# Substitutions in a minibinder against chorismate mutase

The target is a chorismate mutase from Streptosporangiales, possibly a single domain of the protein. Its site is largely helical, with aliphatic side chains set among arginines and glutamates.

Target sequence: MVGALTRRETPDSVVAAREAIDRVDAALAVLLERRAELAGTIQRLKPVGGFAGRDADRERSLVAEMARRAPVLGEARLGPIMNAVIEAGLHLAEERRSASRERGAETPGTEASPE

Starting binder, 63 residues: SLKELADANPFIKKMAEETKAELYAIFKAGAGDSEDEDKAILAFVNELIEVLLLQVYYIYYYY

This is the structural model for those sequences.
């Protein structure tokens, strides 16, 4: 895993290390996608969402808890990573909201609405 | 408490189960046929699901 995904062994060749990283990257993509889905659900449930709904103390607590599981990376490296993850989800939610608003009035022969 | 959140919410429970199966398949593809290795993969995948549920907890209760 990562070369020794399941037994915490260090890979013993560049090829084995690369294969282990590829599997980790696949798992990371799955988790990020699921996180984005959850974030979108929360945006629909909150009365104040989007960037205005961000809470620095909550995000700091999240990063601290992640750092307990990943002490080599630590809070200093995890902080910017998680900020990027959070912002990506918020931007996606804004794009979807904006796209829905822009398309809501489009019809053949429609007056007054942006096309 | 994280497990209680997942068990009490059908959407979260279903998502966690689907995610677990997908992650298991990823790691199983690189493994042999060993009961010990299968158990280790499952334990690792369960740990990953716990991290995902931690995200849910912070998003749901703090966000």
């Amino acid at each position: 895993m990562v070369g020794a995904l399941t037994r915490r062994e260090t890979p013993d060749s560049v090829v084995a290390a690369r294969e282990a990283i590829d599997r980790v990257d696949a798992a990371l993509a799955v988790l990020l996608e699921r996180r984005a889905e959850l974030a979108g659900t929360i945006q629909r449930l909150k009365p104040v969402g989007g960037f205005a709904g961000r809470d620095a103390d909550r995000e700091r607590s999240l990063v601290a808890e992640m750092a307990r599981r990943a002490p080599v990376l630590g809070e200093a490296r995890l902080g910017p990573i998680m900020n990027a993850v959070i912002e990506a989800g918020l931007h996606l939610a804004e794009e979807r909201r904006s796209a829905s608003r822009e398309r809501g009035a489009e019809t053949p022969g429609t007056e007054a609405s942006p096309e | 408490s994280l497990k209680e959140l997942a068990d009490a919410n059908p959407f979260i429970k279903k998502m966690a189960e689907e995610t677990k199966a997908e992650l298991y398949a990823i790691f199983k593809a690189g493994a042999g046929d060993s009961e010990d290795e299968d158990k280790a993969i499952l334990a690792f995948v369960n740990e990953l699901i716990e991290v995902l549920l931690l995200q849910v907890y912070y998003i749901y209760y703090y966000y």

All structures and effects on binding described here are computed, not measured. Each variant is made from, and compared with, the current lead, initially the starting binder.

## E22K and Y63D

Binder E22, in helix 2, touches target V30 and forms a salt bridge with R34, while the binder's terminal Y63 has a backbone hydrogen bond to target K46. With both substitutions, predicted binding stays about the same. The lysine keeps the V30 contact but brings positive charge near R34, and the aspartate only grazes K46. Neither original polar interaction seems essential.

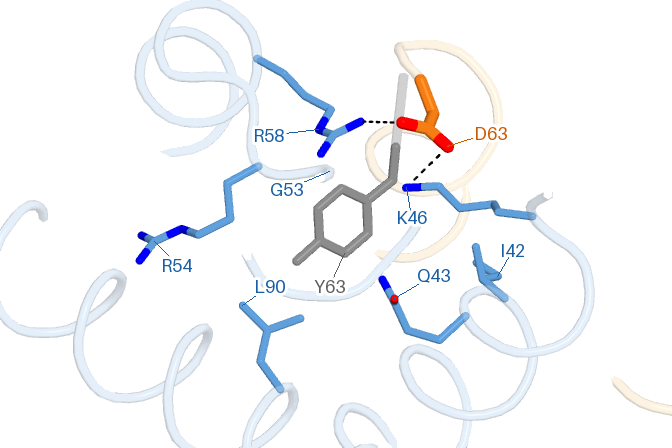
Y63D near target K46, G53 and R58, with the old side chain gray, the new one orange and target residues blue. Dashes in these pictures mark polar contacts in a single prediction; a bond that most other predictions lack is treated as absent in the text.

## T19Q

Binder T19, in helix 2, lies against target R34 and hydrogen-bonds to it. For the binder carrying T19Q, predicted association is disfavored. No reliable pose emerges, but glutamine may be too long to reproduce threonine's close fit.

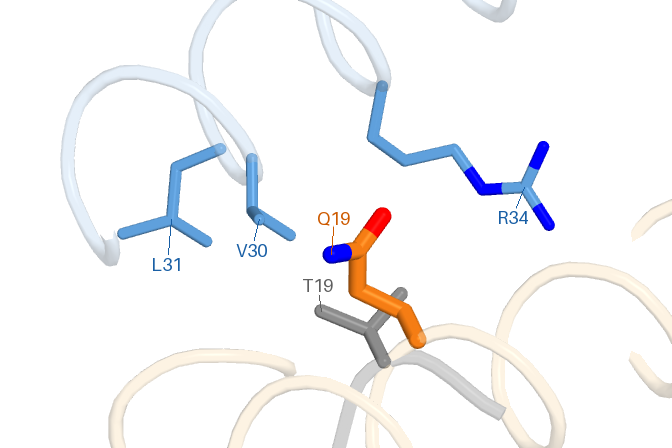
T19Q beside target V30, L31 and R34.

## A29G and A40E

Binder A29, in helix 2, grazes target R23, and A40, in helix 3, has no steady partner. When both are replaced, predicted binding stays roughly where it was. The glutamate touches target V2, hydrogen-bonds to T6 and pairs with R8. Elsewhere, binder E50 gains a salt bridge to target R69, and binder L54 reaches target L62. Added contacts evidently need not improve a design.

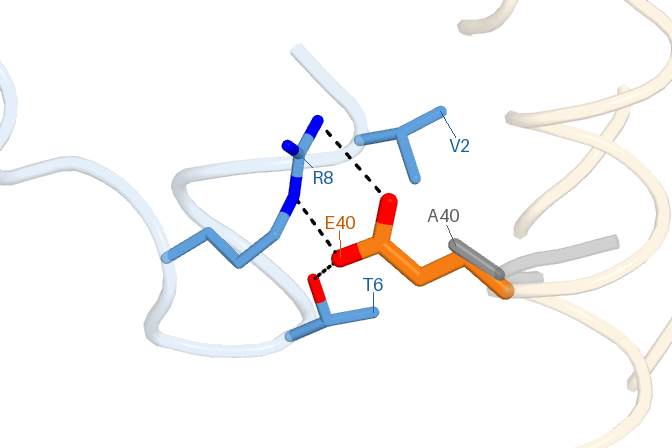
A40E with target V2, T6 and R8.

## T19Y and F27M

In helix 2, binder T19 hydrogen-bonds to target R34, and binder F27 rests on target A27. For this variant, predicted affinity falls, and the pose is uncertain. Crowding at position 19 would agree with T19Q, although losing the phenyl ring at 27 may contribute.

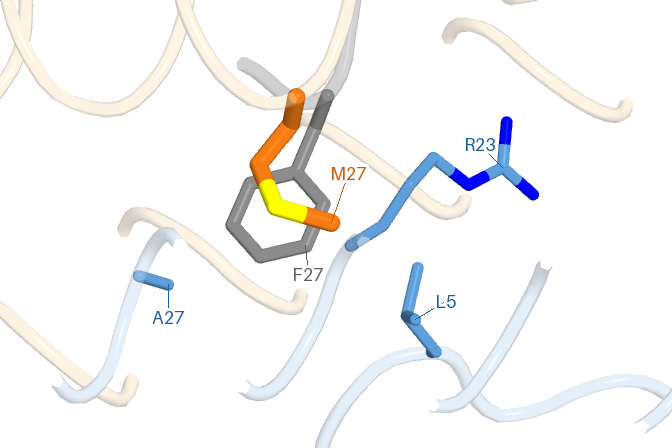
F27M near target L5, R23 and A27.

## Q55N

Binder Q55, in helix 3, hydrogen-bonds to target R35 and touches L62. If Q55N is introduced, binding is predicted to improve greatly, and this variant becomes the current lead.

Asparagine, one methylene shorter, keeps both interactions and also packs against R35. Binder F11, E50 and L54 gain contacts with target L38, R69 and L62, respectively. The last two also appeared with A29G and A40E, without benefit, so the likelier explanation is a snugger fit around the shorter amide.

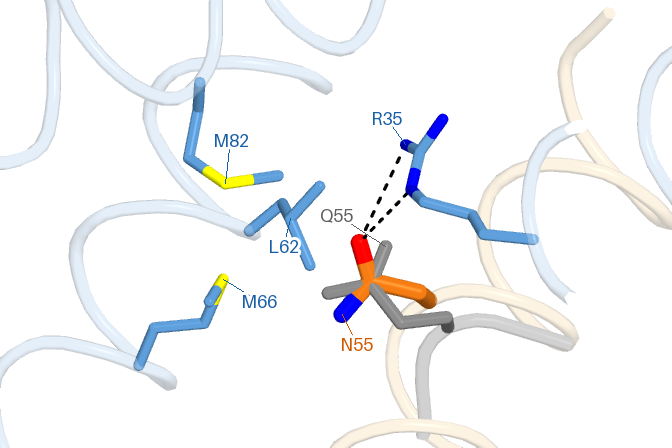
Q55N among target R35, L62, M66 and M82.

## E37D

Binder E37, in helix 3, only brushes target M1, V2 and G3. With E37D, predicted association is on par with the current lead. The aspartate forms a salt bridge with target R7, which binder A40 also touches. Such peripheral ion pairs may gain little over hydration.

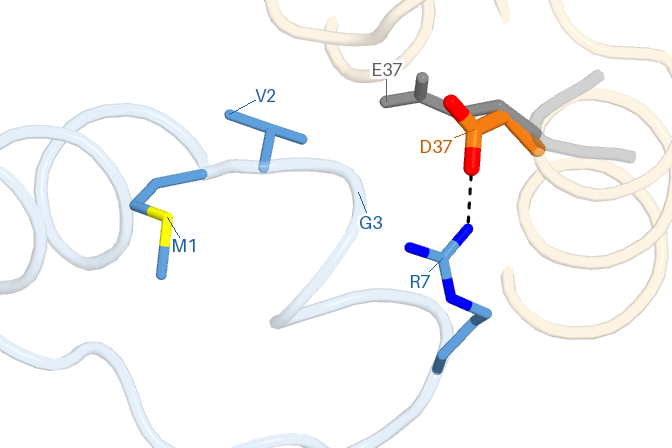
E37D near target M1, V2, G3 and R7.

## L54I and I59L

In helix 3, binder L54 contacts target L62 and E65, while binder I59 meets target R35, A39 and I42. When each is exchanged for its isomer, predicted binding hardly moves. Position 54 keeps only E65, position 59 loosens, and binder Y58 leaves target R58. The contacts do not explain this tolerance.

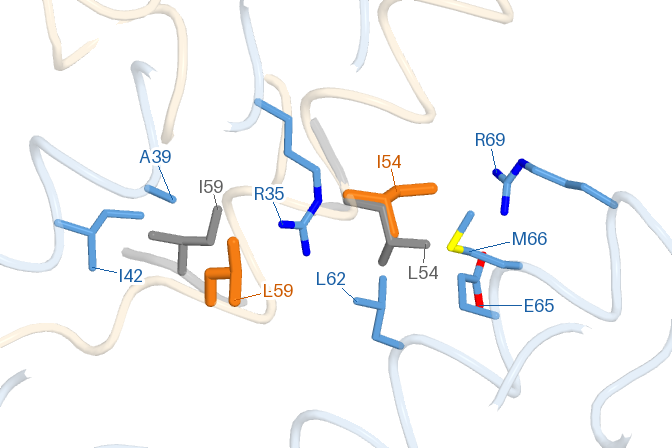
I59L and L54I with target R35, A39, I42, L62 and E65.

## Y60L

Binder Y60, late in helix 3, leans on target I42. For the Y60L variant, predicted affinity stays level. Leucine keeps the contact, suggesting that nonpolar bulk suffices without a ring or hydroxyl.

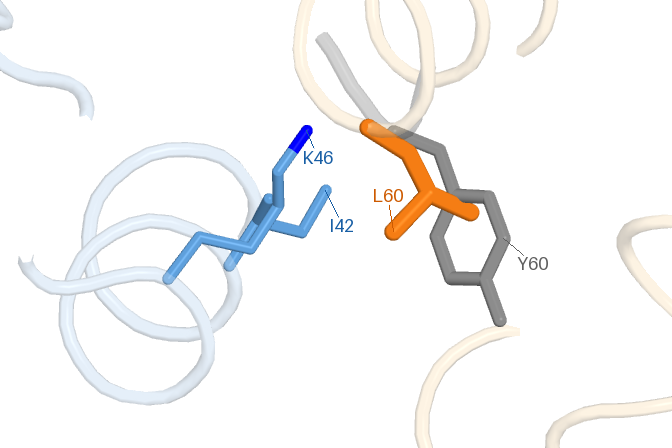
Y60L beside target I42 and K46.

## L54R and Y62W

Binder L54 touches target L62 and E65, and binder Y62, ending helix 3, lies against target R58. If both substitutions are introduced, predicted binding weakens sharply. Tryptophan retains the R58 contact. The new arginine pairs with E65 but leaves L62 and approaches target R69, whose bridge to binder E50 disappears. Repulsion and lost packing are plausible causes, though neither substitution is isolated.

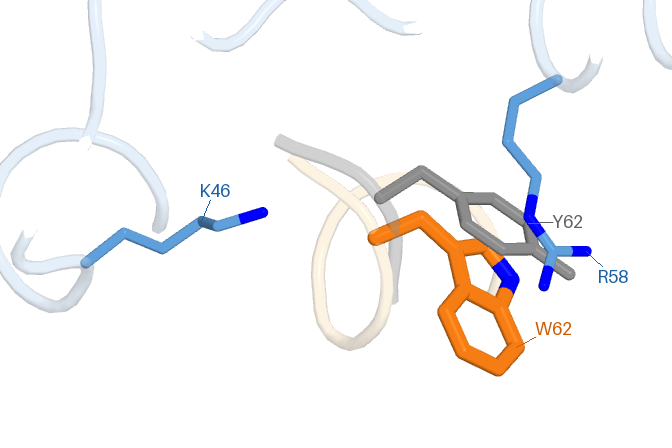
Y62W beside target K46 and R58.

## V51S

Binder V51, in helix 3, sits against target M66. For the binder carrying V51S, predicted association is strongly disfavored. Serine loses M66 and merely skims target R69, while binder E50, L54 and I59 lose contacts with target R69, L62 and A39, respectively. Valine's methyl groups probably help seat the whole helix, which a small polar side chain cannot do.

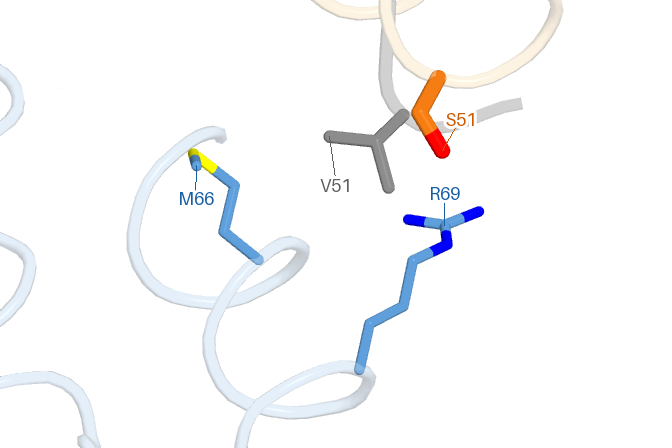
V51S with target M66 and R69.

## T19D and Y63Q

Binder T19 hydrogen-bonds to target R34, and binder Y63 now rests on target Q43 and G53. With this pair, predicted binding gets much worse, and no dependable pose is found. Aspartate might seem a natural partner for arginine, yet every replacement of T19 has accompanied a decline. Threonine's shape may matter more than charge, although Y63Q could share responsibility.

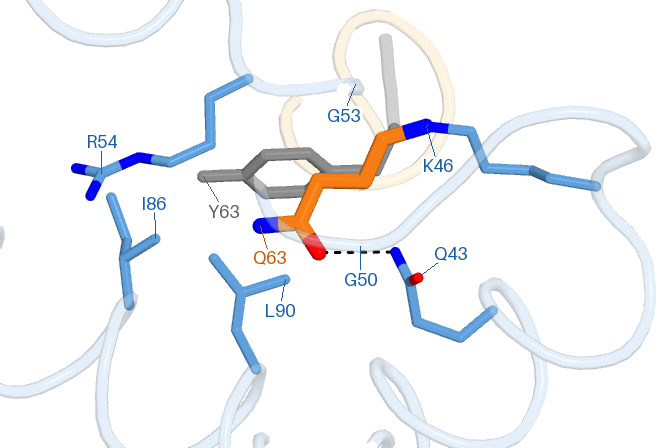
Y63Q near target Q43, K46 and G53.

## E37V and E50F

In helix 3, binder E37 brushes the target's N-terminus, and binder E50 pairs with target R69. For this variant, predicted affinity falls steeply. Two acids become hydrophobic at once, and the modelled complex is too uncertain to show which change matters.

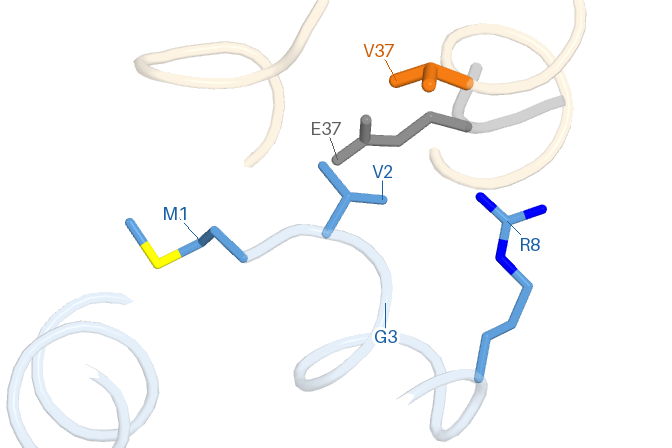
E37V near target M1, V2, G3 and R8.

## L23E

Binder L23, in helix 2, nestles against target A27, V30 and L31. If L23E is introduced, predicted binding weakens greatly, leaving no trustworthy pose. This nonpolar patch probably cannot repay the cost of stripping water from a carboxylate.

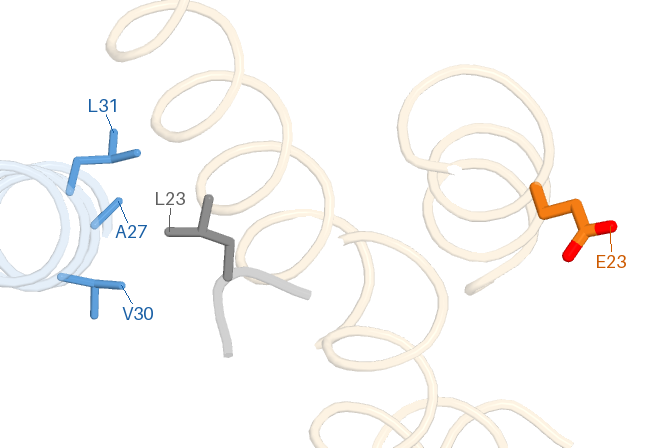
L23E laid onto the earlier design's pose, with target A27, V30 and L31.

## M15Q and Y57R

Binder M15, in helix 2, touches target R34 and L38, whereas Y57, in helix 3, has no lasting target contact. With both substitutions, predicted association is favored, and this variant, which retains Q55N, becomes the current lead.

Glutamine stays against L38 and adds a hydrogen bond to R34, a plausible source of the gain. Binder R57 has no steady partner either, but an indirect contribution cannot be excluded. The bridge from binder E50 to target R69 is lost, so it appears dispensable.

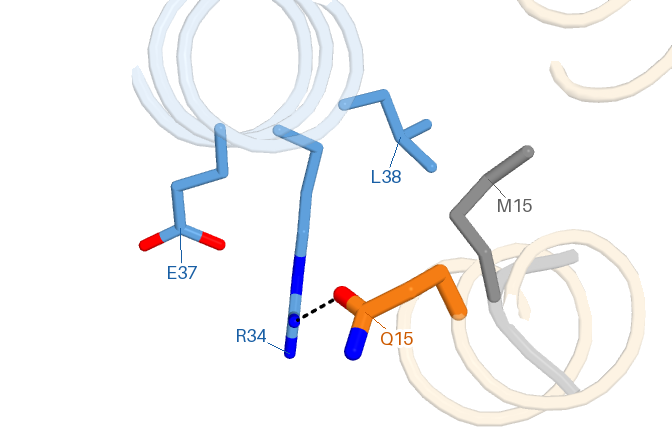
M15Q beside target R34, E37 and L38.

## L23R and L54A

Binder L23 covers target A27, V30 and L31, and binder L54 meets target L62 and E65. When both leucines are replaced, predicted binding gets much worse and the binder cannot be placed reliably. As with L23E, charge on the nonpolar patch is a likely cause, perhaps compounded by the smaller side chain at 54.

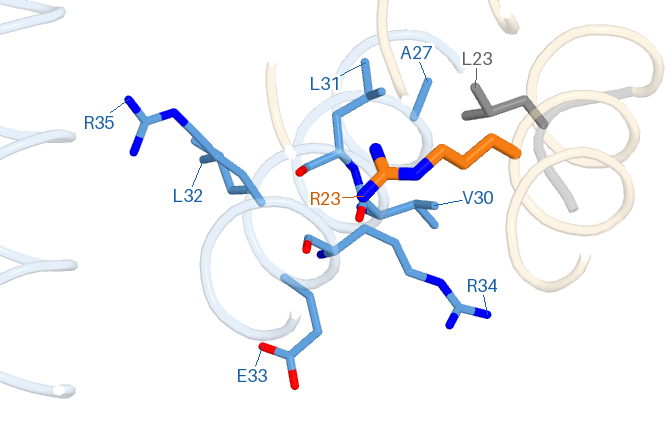
L23R laid onto the earlier design's pose, near target A27, V30, L31 and R34.

## I59L

Binder I59 contacts target R35, A39 and I42. For I59L alone, predicted affinity stays about level. Leucine retains only A39, so, as in its pairing with L54I, exact branching seems unimportant.

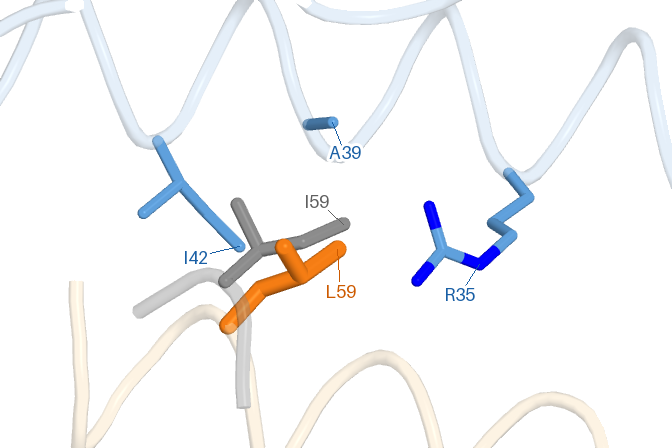
I59L with target R35, A39 and I42.

## Y58Q and Y62E

Binder Y58, in helix 3, spans target R58, E59 and L62 and hydrogen-bonds to E59. Binder Y62 also touches R58. If both tyrosines are replaced, predicted binding weakens sharply. Glutamine keeps only L62, glutamate scarcely reaches R58, and binder I59 loses target R35. The loss of broad aromatic surfaces and a hydrogen bond probably loosens this end of the helix.

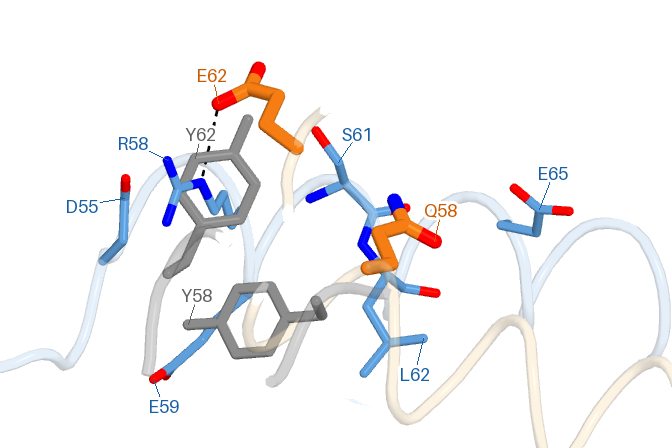
Y58Q and Y62E near target R58, E59 and L62.

## Y62A

Binder Y62 rests against target R58. For the binder carrying Y62A, predicted association is on par with the current lead. Alanine makes only glancing contacts. Binder Y63 gains target Q43, while binder L54 and Y60 lose target L62 and I42. The ring at 62 thus seems expendable, which points to Y58Q in the preceding variant, although a glutamate at 62 could carry its own penalty.

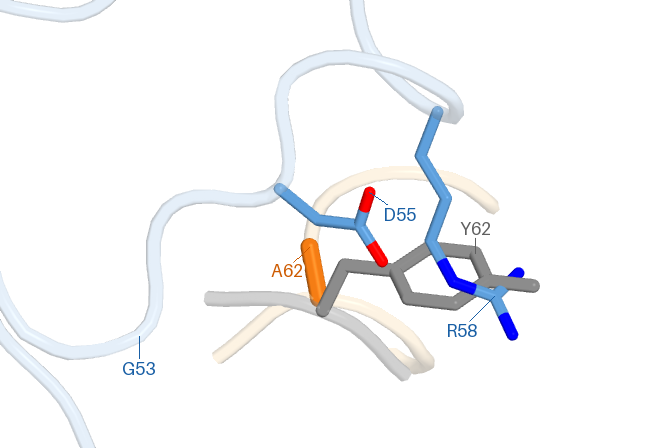
Y62A near target G53, D55 and R58.

## The binder with M15Q, Q55N and Y57R

The best design carries these three substitutions. Its interface is confidently modelled, and it is predicted to bind far better than the starting binder.

Final sequence: SLKELADANPFIKKQAEETKAELYAIFKAGAGDSEDEDKAILAFVNELIEVLLLNVRYIYYYY

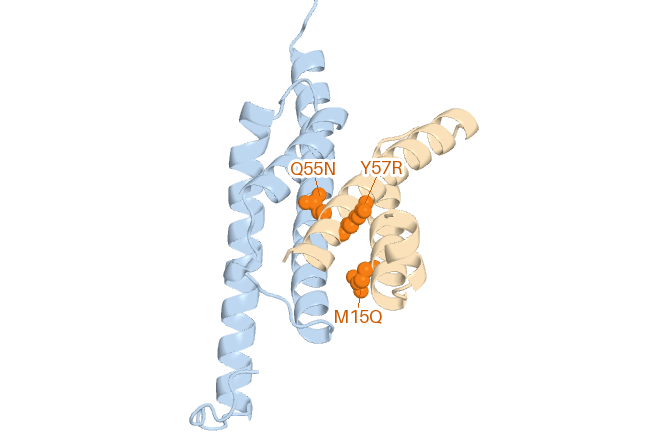
The final complex, with the target pale blue, the binder pale orange and the side chains changed by M15Q, Q55N and Y57R as orange spheres.

## What the target wants from a binder

On binder helix 2, the predictions favor leucine at 23 against target A27, V30 and L31, and threonine at 19 hydrogen-bonded to target R34. Glutamine at 15 offers that arginine another partner, though its benefit is seen only together with Y57R.

On helix 3, they favor valine at 51 against target M66, the short amide of asparagine at 55 against target R35 and L62, and probably tyrosine at 58 across target R58, E59 and L62. Leucine or isoleucine serves at binder positions 54 and 59, while 60 accepts leucine and 62 alanine.

The predictions argue against charge at binder position 23, a small polar residue at 51, and larger or acidic residues at 19. Less certainly, they disfavor arginine at 54, and they penalize making 37 and 50 hydrophobic together. Extra salt bridges near the target's N-terminus bring no predicted gain.